# Fitting a minibinder to a NIPSNAP protein

Let us begin with a valine. It sits in a loop of our target, a NIPSNAP protein from Actinomycetes, and side chains from two helices of a 67-residue minibinder gather around it.

Here is the target: MITCVVEYVIDPTKIDAFERFGRRWMELVDRHGGTHHGYFLPGEGASDKALALFSFPSLAAYEEYRALFGVHPDFVDADRIRDESGCVLRYERTFMRPLLPGDGVVKR

And here is the starting binder: GIRLSSEEAEEVAAKVREVAGLPEETAAEELTRFILEVLGLPASDEEAYEAAYEFARRALDRYRRRQ

Structure prediction before any mutation:
């Protein structure tokens, strides 16, 4: 399993559009072979930083998923939210090995 | 423009992965012909070809930029 961590710089005046964008992408990830762990929005401190975390079984599975971008109508529509609002100024993504709450919990 | 069904998009996305490593013009032409095939449109239909080509160019750009 591999986790994509997306670090966003957003326009804080467009936070409502960014929330709509994030909700759409959480659904898309879950429907297309991934598991989304959530969007994390500005709270205290920096007003323009956000995170998104989602996982796929492998990098190969992620590459299959990524080929839908710009092709599948639901992905095109989700991209339009970002493109028309300008809510995302830039982003960086890093692929990491997850260590999540409940990992290693023994059930009997 | 071109707007695919979910099933058509899965087929076209698989083709994107197949051709993405080819030279840009070749990849766009191969993807265009595949899109027309998926839609059941003849390559001799000039308007359909142009629309599919624009779609193919944008899809390949999106995939290569990893946006």
């Amino acid at each position: 399993m591999i986790t994509c961590v997306v670090e966003y710089v957003i326009d804080p005046t467009k936070i409502d559009a960014f929330e709509r964008f994030g909700r759409r992408w959480m659904e898309l990830v879950d429907r297309h072979g991934g598991t989304h762990h959530g969007y994390f929005l500005p709270g205290e401190g920096a007003s323009d930083k956000a995170l998104a975390l989602f996982s796929f079984p492998s990098l190969a599975a992620y590459e299959e998923y990524r080929a839908l971008f710009g092709v599948h109508p639901d992905f095109v529509d989700a991209d339009r939210i970002r493109d028309e609002s300008g809510c995302v100024l830039r982003y960086e993504r890093t692929f990491m090995r997850p260590l999540l709450p409940g990992d290693g919990v023994v059930k009997r | 423009g071109i707007r695919l069904s979910s099933e058509e998009a899965e087929e076209v996305a698989a083709k994107v992965r197949e051709v993405a490593g080819l030279p840009e013009e070749t990849a766009a032409e191969e993807l265009t012909r595949f899109i027309l095939e998926v839609l059941g449109l003849p390559a001799s239909d000039e308007e359909a070809y142009e629309a599919a080509y624009e779609f193919a160019r944008r899809a390949l750009d999106r995939y290569r930029r990893r946006q």

Every structure we discuss is predicted, and every effect on binding is computed from those models rather than measured.

Our valine is target V71, met by A9 and V12 from the binder's first helix and F55 from its third. Nearby, binder A13, R17 and Y63 lie against the target helix that carries A67, while binder R3 and R62 pair with target D77 and D79. We compare each variant with the parent sequence, meaning the best design so far.

## R3I

Binder R3, in the opening loop, rests against target P73 and forms a salt bridge with D77, though it also lies near the positive R80. Change it to isoleucine, and the variant is predicted to bind worse. I3 finds no lasting contact with the target, so the lost interactions probably outweigh any relief from repulsion. We keep arginine.

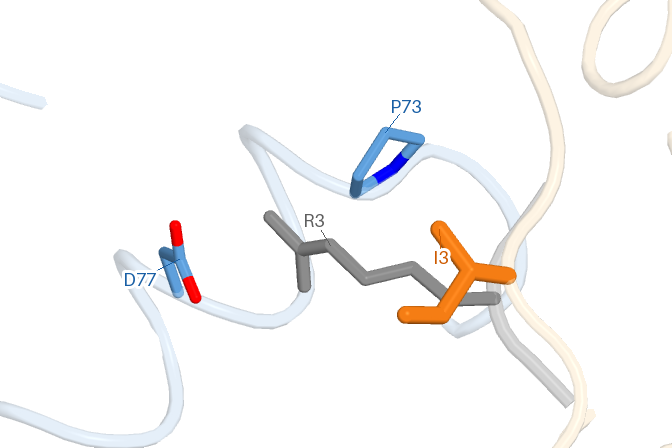
R3I, with the old side chain in gray, the new one in orange, and target P73 and D77 in blue. Dashes in these pictures mark polar contacts in a single prediction; some don't hold up in repeat predictions, and the text doesn't count them.

## R66P

Both chains have an R66. The binder's, at the end of helix 3, only grazes target Y91 and R93. With proline in its place, predicted binding is about the same. P66 lies against target R66, F69 and R93, but this added packing brings no evident gain, and the parent sequence stands.

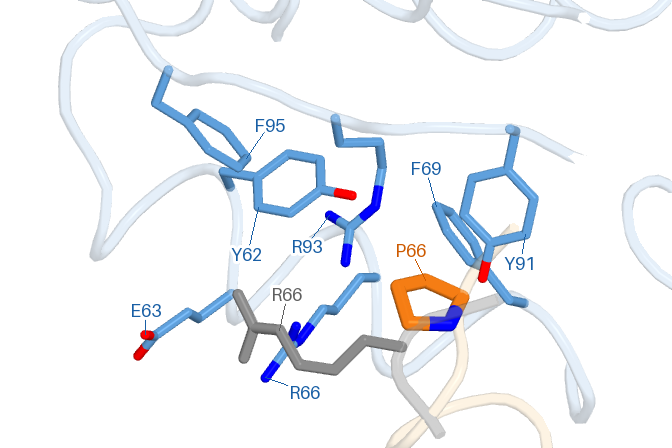
R66P among target residues including R66, F69, Y91 and R93.

## F55Y

Now we add a hydroxyl to binder F55, the helix 3 ring that leans on target V71. The calculation strongly disfavors this change. Y55 still touches V71 and even makes a hydrogen bond to its backbone, so the contacts alone do not explain the drop. Perhaps taking the hydroxyl out of water costs more than the bond repays. Phenylalanine stays.

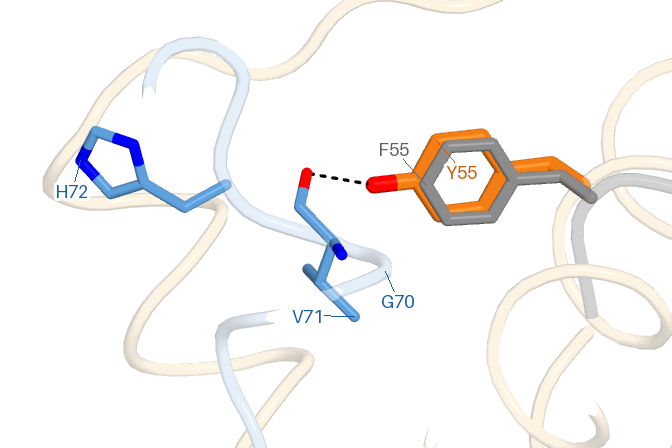
F55Y beside target G70, V71 and H72.

## Y63R

Further along helix 3, binder Y63 lies across target R66 and A67, with a hydrogen bond to E63 and another from its backbone to R66. An arginine here is predicted to bind far worse, and we leave it behind. R63 forms a salt bridge with target E63 but gives up the other contacts. The likely lesson is that a charge pair cannot replace the ring's fit against this helix.

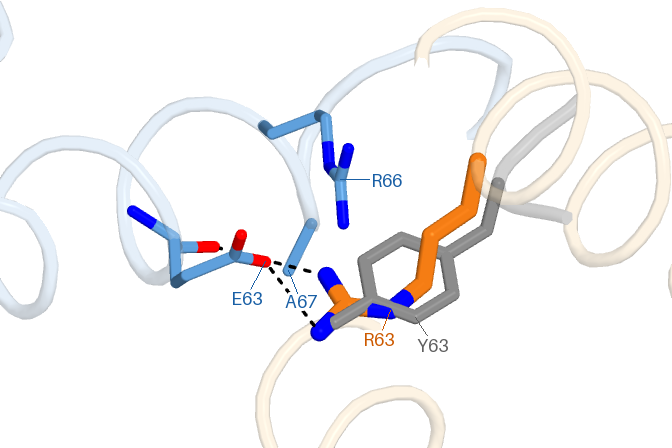
Y63R with target E63, R66 and A67.

## R66D

Return to binder R66 and its faint contact with target Y91 and R93, and reverse the charge with aspartate. This variant is predicted to bind better. D66 hydrogen-bonds to target Y91, and its backbone bonds to target R66 and R93. A short acidic residue plausibly settles near those arginines more easily than another positive one. R66D joins the parent sequence.

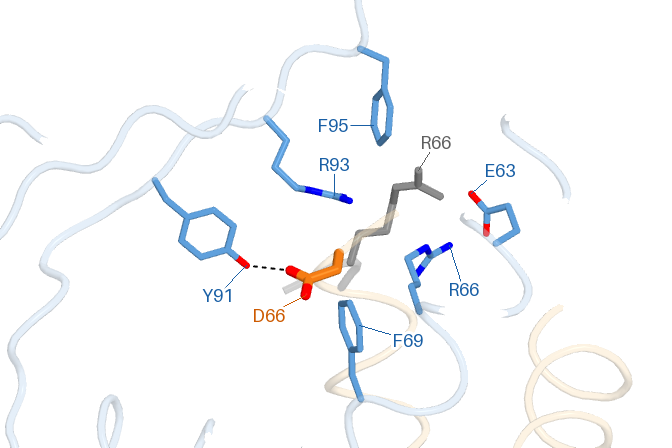
R66D with nearby target residues, among them R66, Y91 and R93.

## R17E

What about a charge reversal in helix 1, where binder R17 rests on target E64 and A67? Glutamate here is disfavored by the calculation. E17 touches the same residues, but it brings a negative charge close to target E64, and that repulsion is the likely cost. We retain R17.

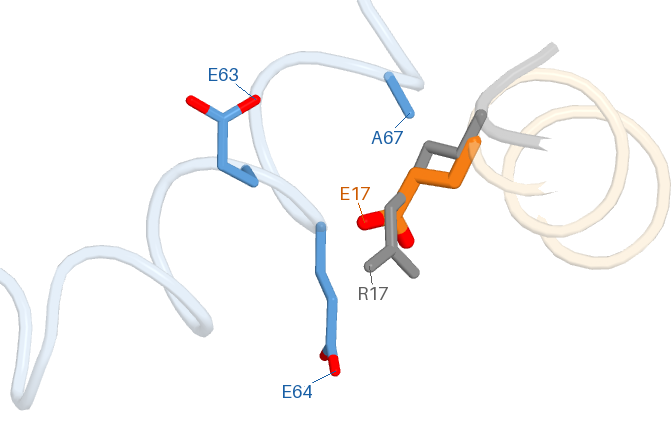
R17E next to target E63, E64 and A67.

## F55W

Here we exchange binder F55, which contacts target V71, for the larger tryptophan. Predicted binding becomes much worse, so the change is dropped. W55 still meets V71, and no lost contact accounts for the result. Taken with tyrosine, it suggests that this spot has little tolerance for a bigger or more polar ring.

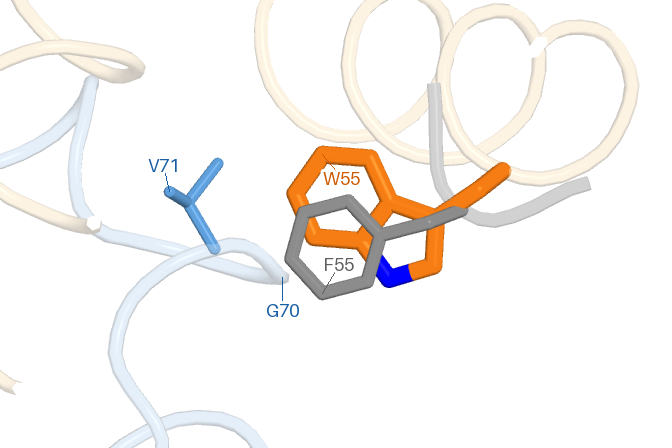
F55W alongside target G70 and V71.

## V12F

Binder V12 reaches target V71 from helix 1, and this variant makes it a phenylalanine. The result is heavily disfavored by the calculation. F12 keeps the contact with V71, but over on helix 3, binder R62 loses its packing against target G70. We can infer that the added bulk shifts how the binder sits on the loop. V12 remains.

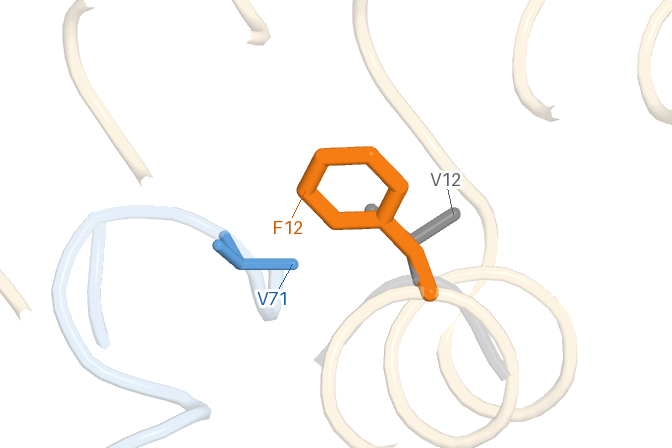
V12F and target V71.

## R3L

Next, leucine replaces binder R3, the loop residue that touches target P73 and pairs with D77. The variant is predicted to bind worse and is set aside. L3 only brushes P73, the salt bridge is gone, and binder Y63 also loses its hydrogen bond to target E63. Like isoleucine, leucine seems to lack the reach and charge that suit this position.

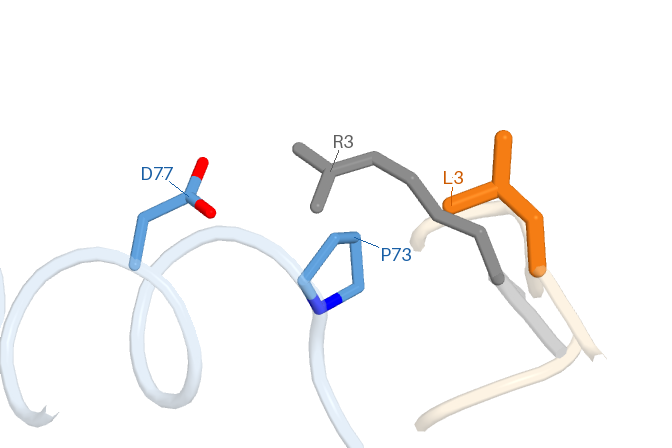
R3L near target P73 and D77.

## A9V

Binder A9, in helix 1, tucks against target V71 and H72. When we enlarge it to valine, the calculation disfavors the change. V9 keeps both neighbors, but contacts rearrange elsewhere. Binder R58 gains a hydrogen bond to the backbone of target G70 and packing against V76, and binder R62 gains a salt bridge with target D83. Meanwhile, binder R3 leaves target P73, D77 and R80. The larger side chain may nudge the binder into a poorer position overall, so we keep alanine.

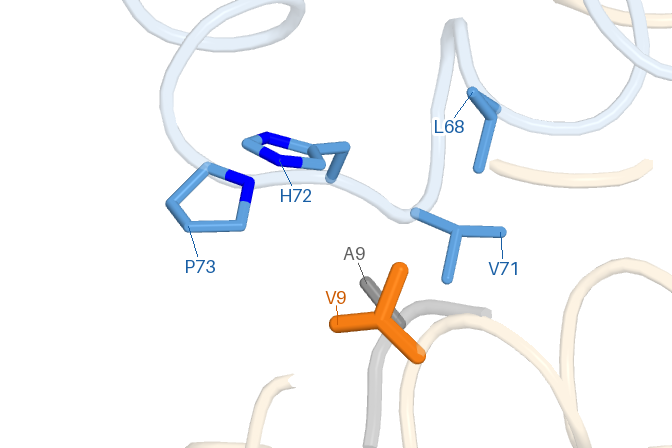
A9V with target L68, V71, H72 and P73.

## Y63R with D66 in place

Arginine again replaces binder Y63, the partner of target E63, R66 and A67, now in a parent sequence carrying D66. It is predicted to bind far worse here too. R63 pairs with target E63 and touches target R66, which puts like charges together, while binder R62 gains a salt bridge with target D83. Since the drop occurs in both backgrounds, losing the ring is the likeliest common cause. The change is discarded.

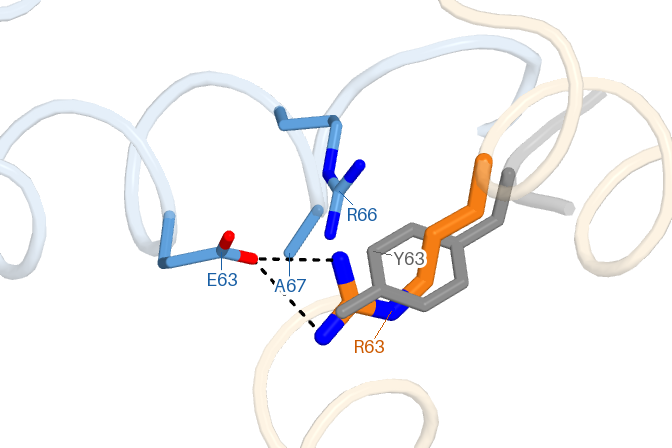
Y63R shown against target E63, R66 and A67.

## A13P

In the middle of helix 1, binder A13 sits against target A67 and L68. Proline at this position is disfavored by the calculation. P13 holds those contacts and adds target V71, yet binder S6 loses its hydrogen bond to target H72, and binder A9 no longer touches that histidine. Proline cannot donate a helical hydrogen bond, so it may distort the preceding turns. We stay with A13.

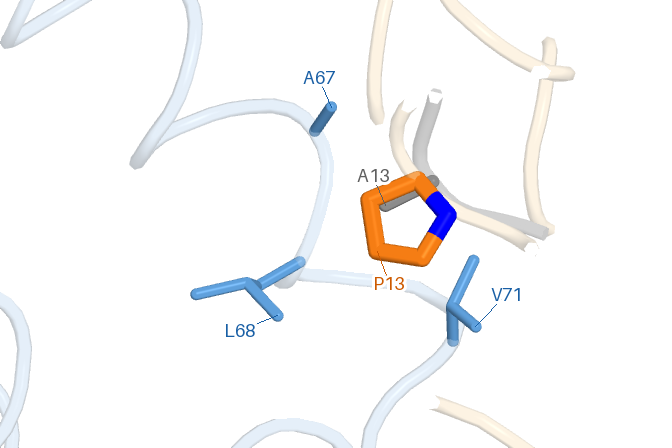
A13P beside target A67, L68 and V71.

## L4W

Binder L4, in the opening loop, makes only glancing contact with target V71 and P73. Substitute tryptophan, and predicted binding is far worse. W4 does settle against V71 and hydrogen-bond to its backbone, but neighboring binder R3 comes away from target P73, D77 and R80. The large ring appears to win its contacts by displacing the loop. Leucine is kept.

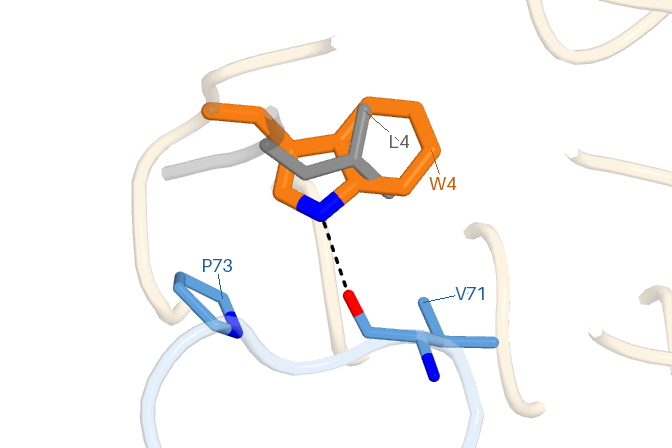
L4W with target V71 and P73.

## Y63W

Now tryptophan replaces binder Y63, which covers target R66 and A67 and hydrogen-bonds to E63. The calculation favors this variant. W63 preserves the packing and the backbone hydrogen bond to target R66, although the bond to E63 disappears. A broader aromatic face probably fits this stretch of helix better, and the tyrosine hydroxyl seems dispensable. The parent sequence now carries Y63W along with R66D.

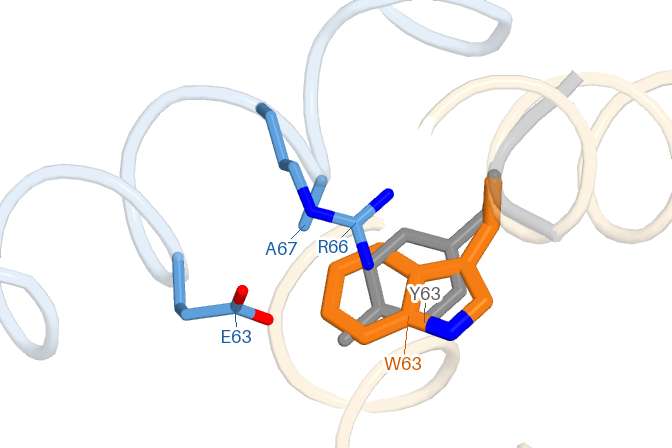
Y63W next to target E63, R66 and A67.

## F55M

Suppose binder F55, against target V71, becomes a flexible methionine. This variant is predicted to bind much worse, and we do not adopt it. M55 merely skims target G70 and V71. Binder R62 also loses contact with G70, while binder W63 picks up target E63. Hydrophobic character alone is apparently insufficient, and the shape of the phenyl ring seems to matter.

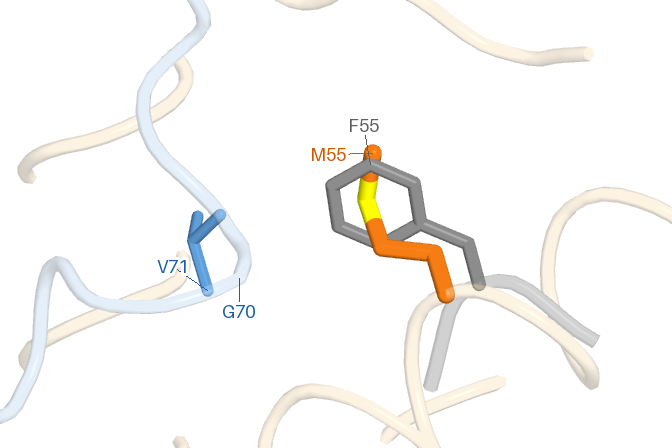
F55M near target G70 and V71.

## R3W

We put tryptophan in place of binder R3, the loop arginine that meets target P73 and D77. The change is disfavored by the calculation. For all its size, W3 hardly reaches P73, and it cannot form a salt bridge with D77. That missing charge pair is again the probable reason, and R3 stays.

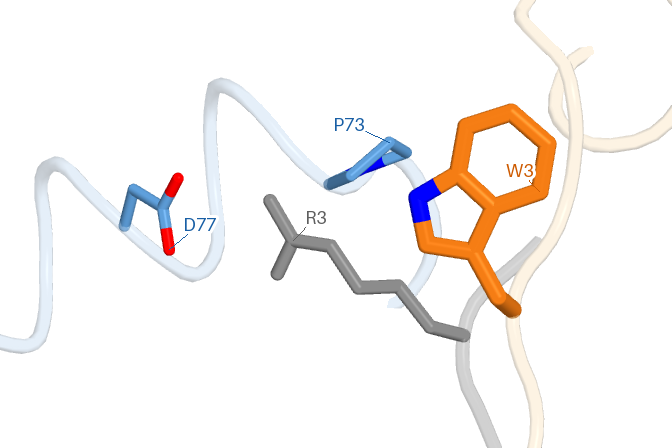
R3W alongside target P73 and D77.

## R62V

Binder R62, in helix 3, lies along target F69 and G70 and forms a salt bridge with D79, close to the positive R82. With valine there, the binder is predicted to bind worse. V62 still touches F69 and G70, but the salt bridge is lost, as is the packing of binder D66 against target R93. Arginine's pairing appears worth the nearby repulsion, so we keep it.

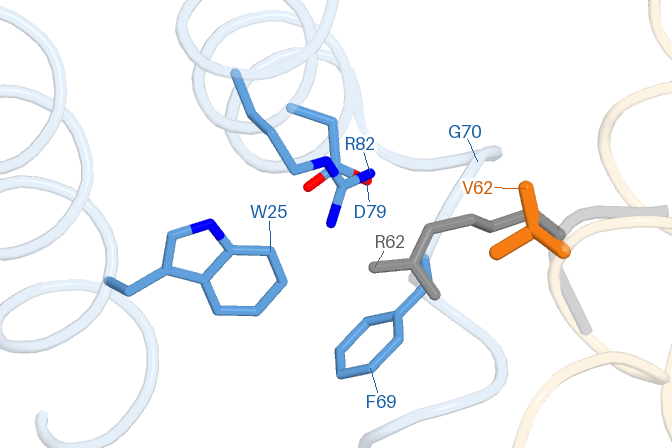
R62V among target W25, F69, G70, D79 and R82.

## Y63W and R66D together

The best design carries Y63W and R66D. It is predicted to bind better than the starting binder, and its interface is modelled with confidence.

Its sequence is: GIRLSSEEAEEVAAKVREVAGLPEETAAEELTRFILEVLGLPASDEEAYEAAYEFARRALDRWRRDQ

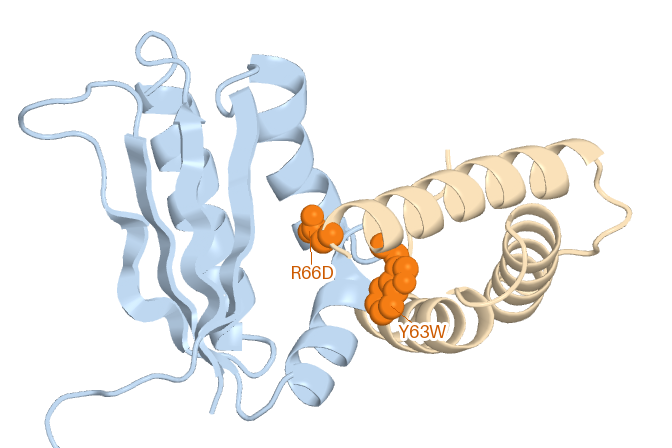
The whole final complex, with the target in pale blue, the binder in pale orange, and the side chains changed by Y63W and R66D as orange spheres.

So what does this target want from a binder? Around target V71, the predictions favor a close nonpolar fit: alanine at binder positions 9 and 13, valine at 12 and phenylalanine at 55, with binder S6 hydrogen-bonding to target H72. Over target R66 and A67, they favor a broad aromatic side chain at binder position 63, with tryptophan ahead of tyrosine.

Around that core, the preferred charge depends on the local neighbors. The predictions favor arginine at binder positions 3 and 62, paired with target D77 and D79, and arginine over glutamate at 17, beside target E64. At binder position 66, near target Y91 and R93, they favor aspartate.

They argue against extra bulk around the V71 loop, proline within helix 1, hydrophobic replacements for the salt-bridging arginines, and trading the ring at 63 for a charge. Several disfavored variants gain a hydrogen bond or a salt bridge, so a new contact is a poor guide on its own. The changes the predictions favor suit their own patch of the target while leaving the fit around V71 intact.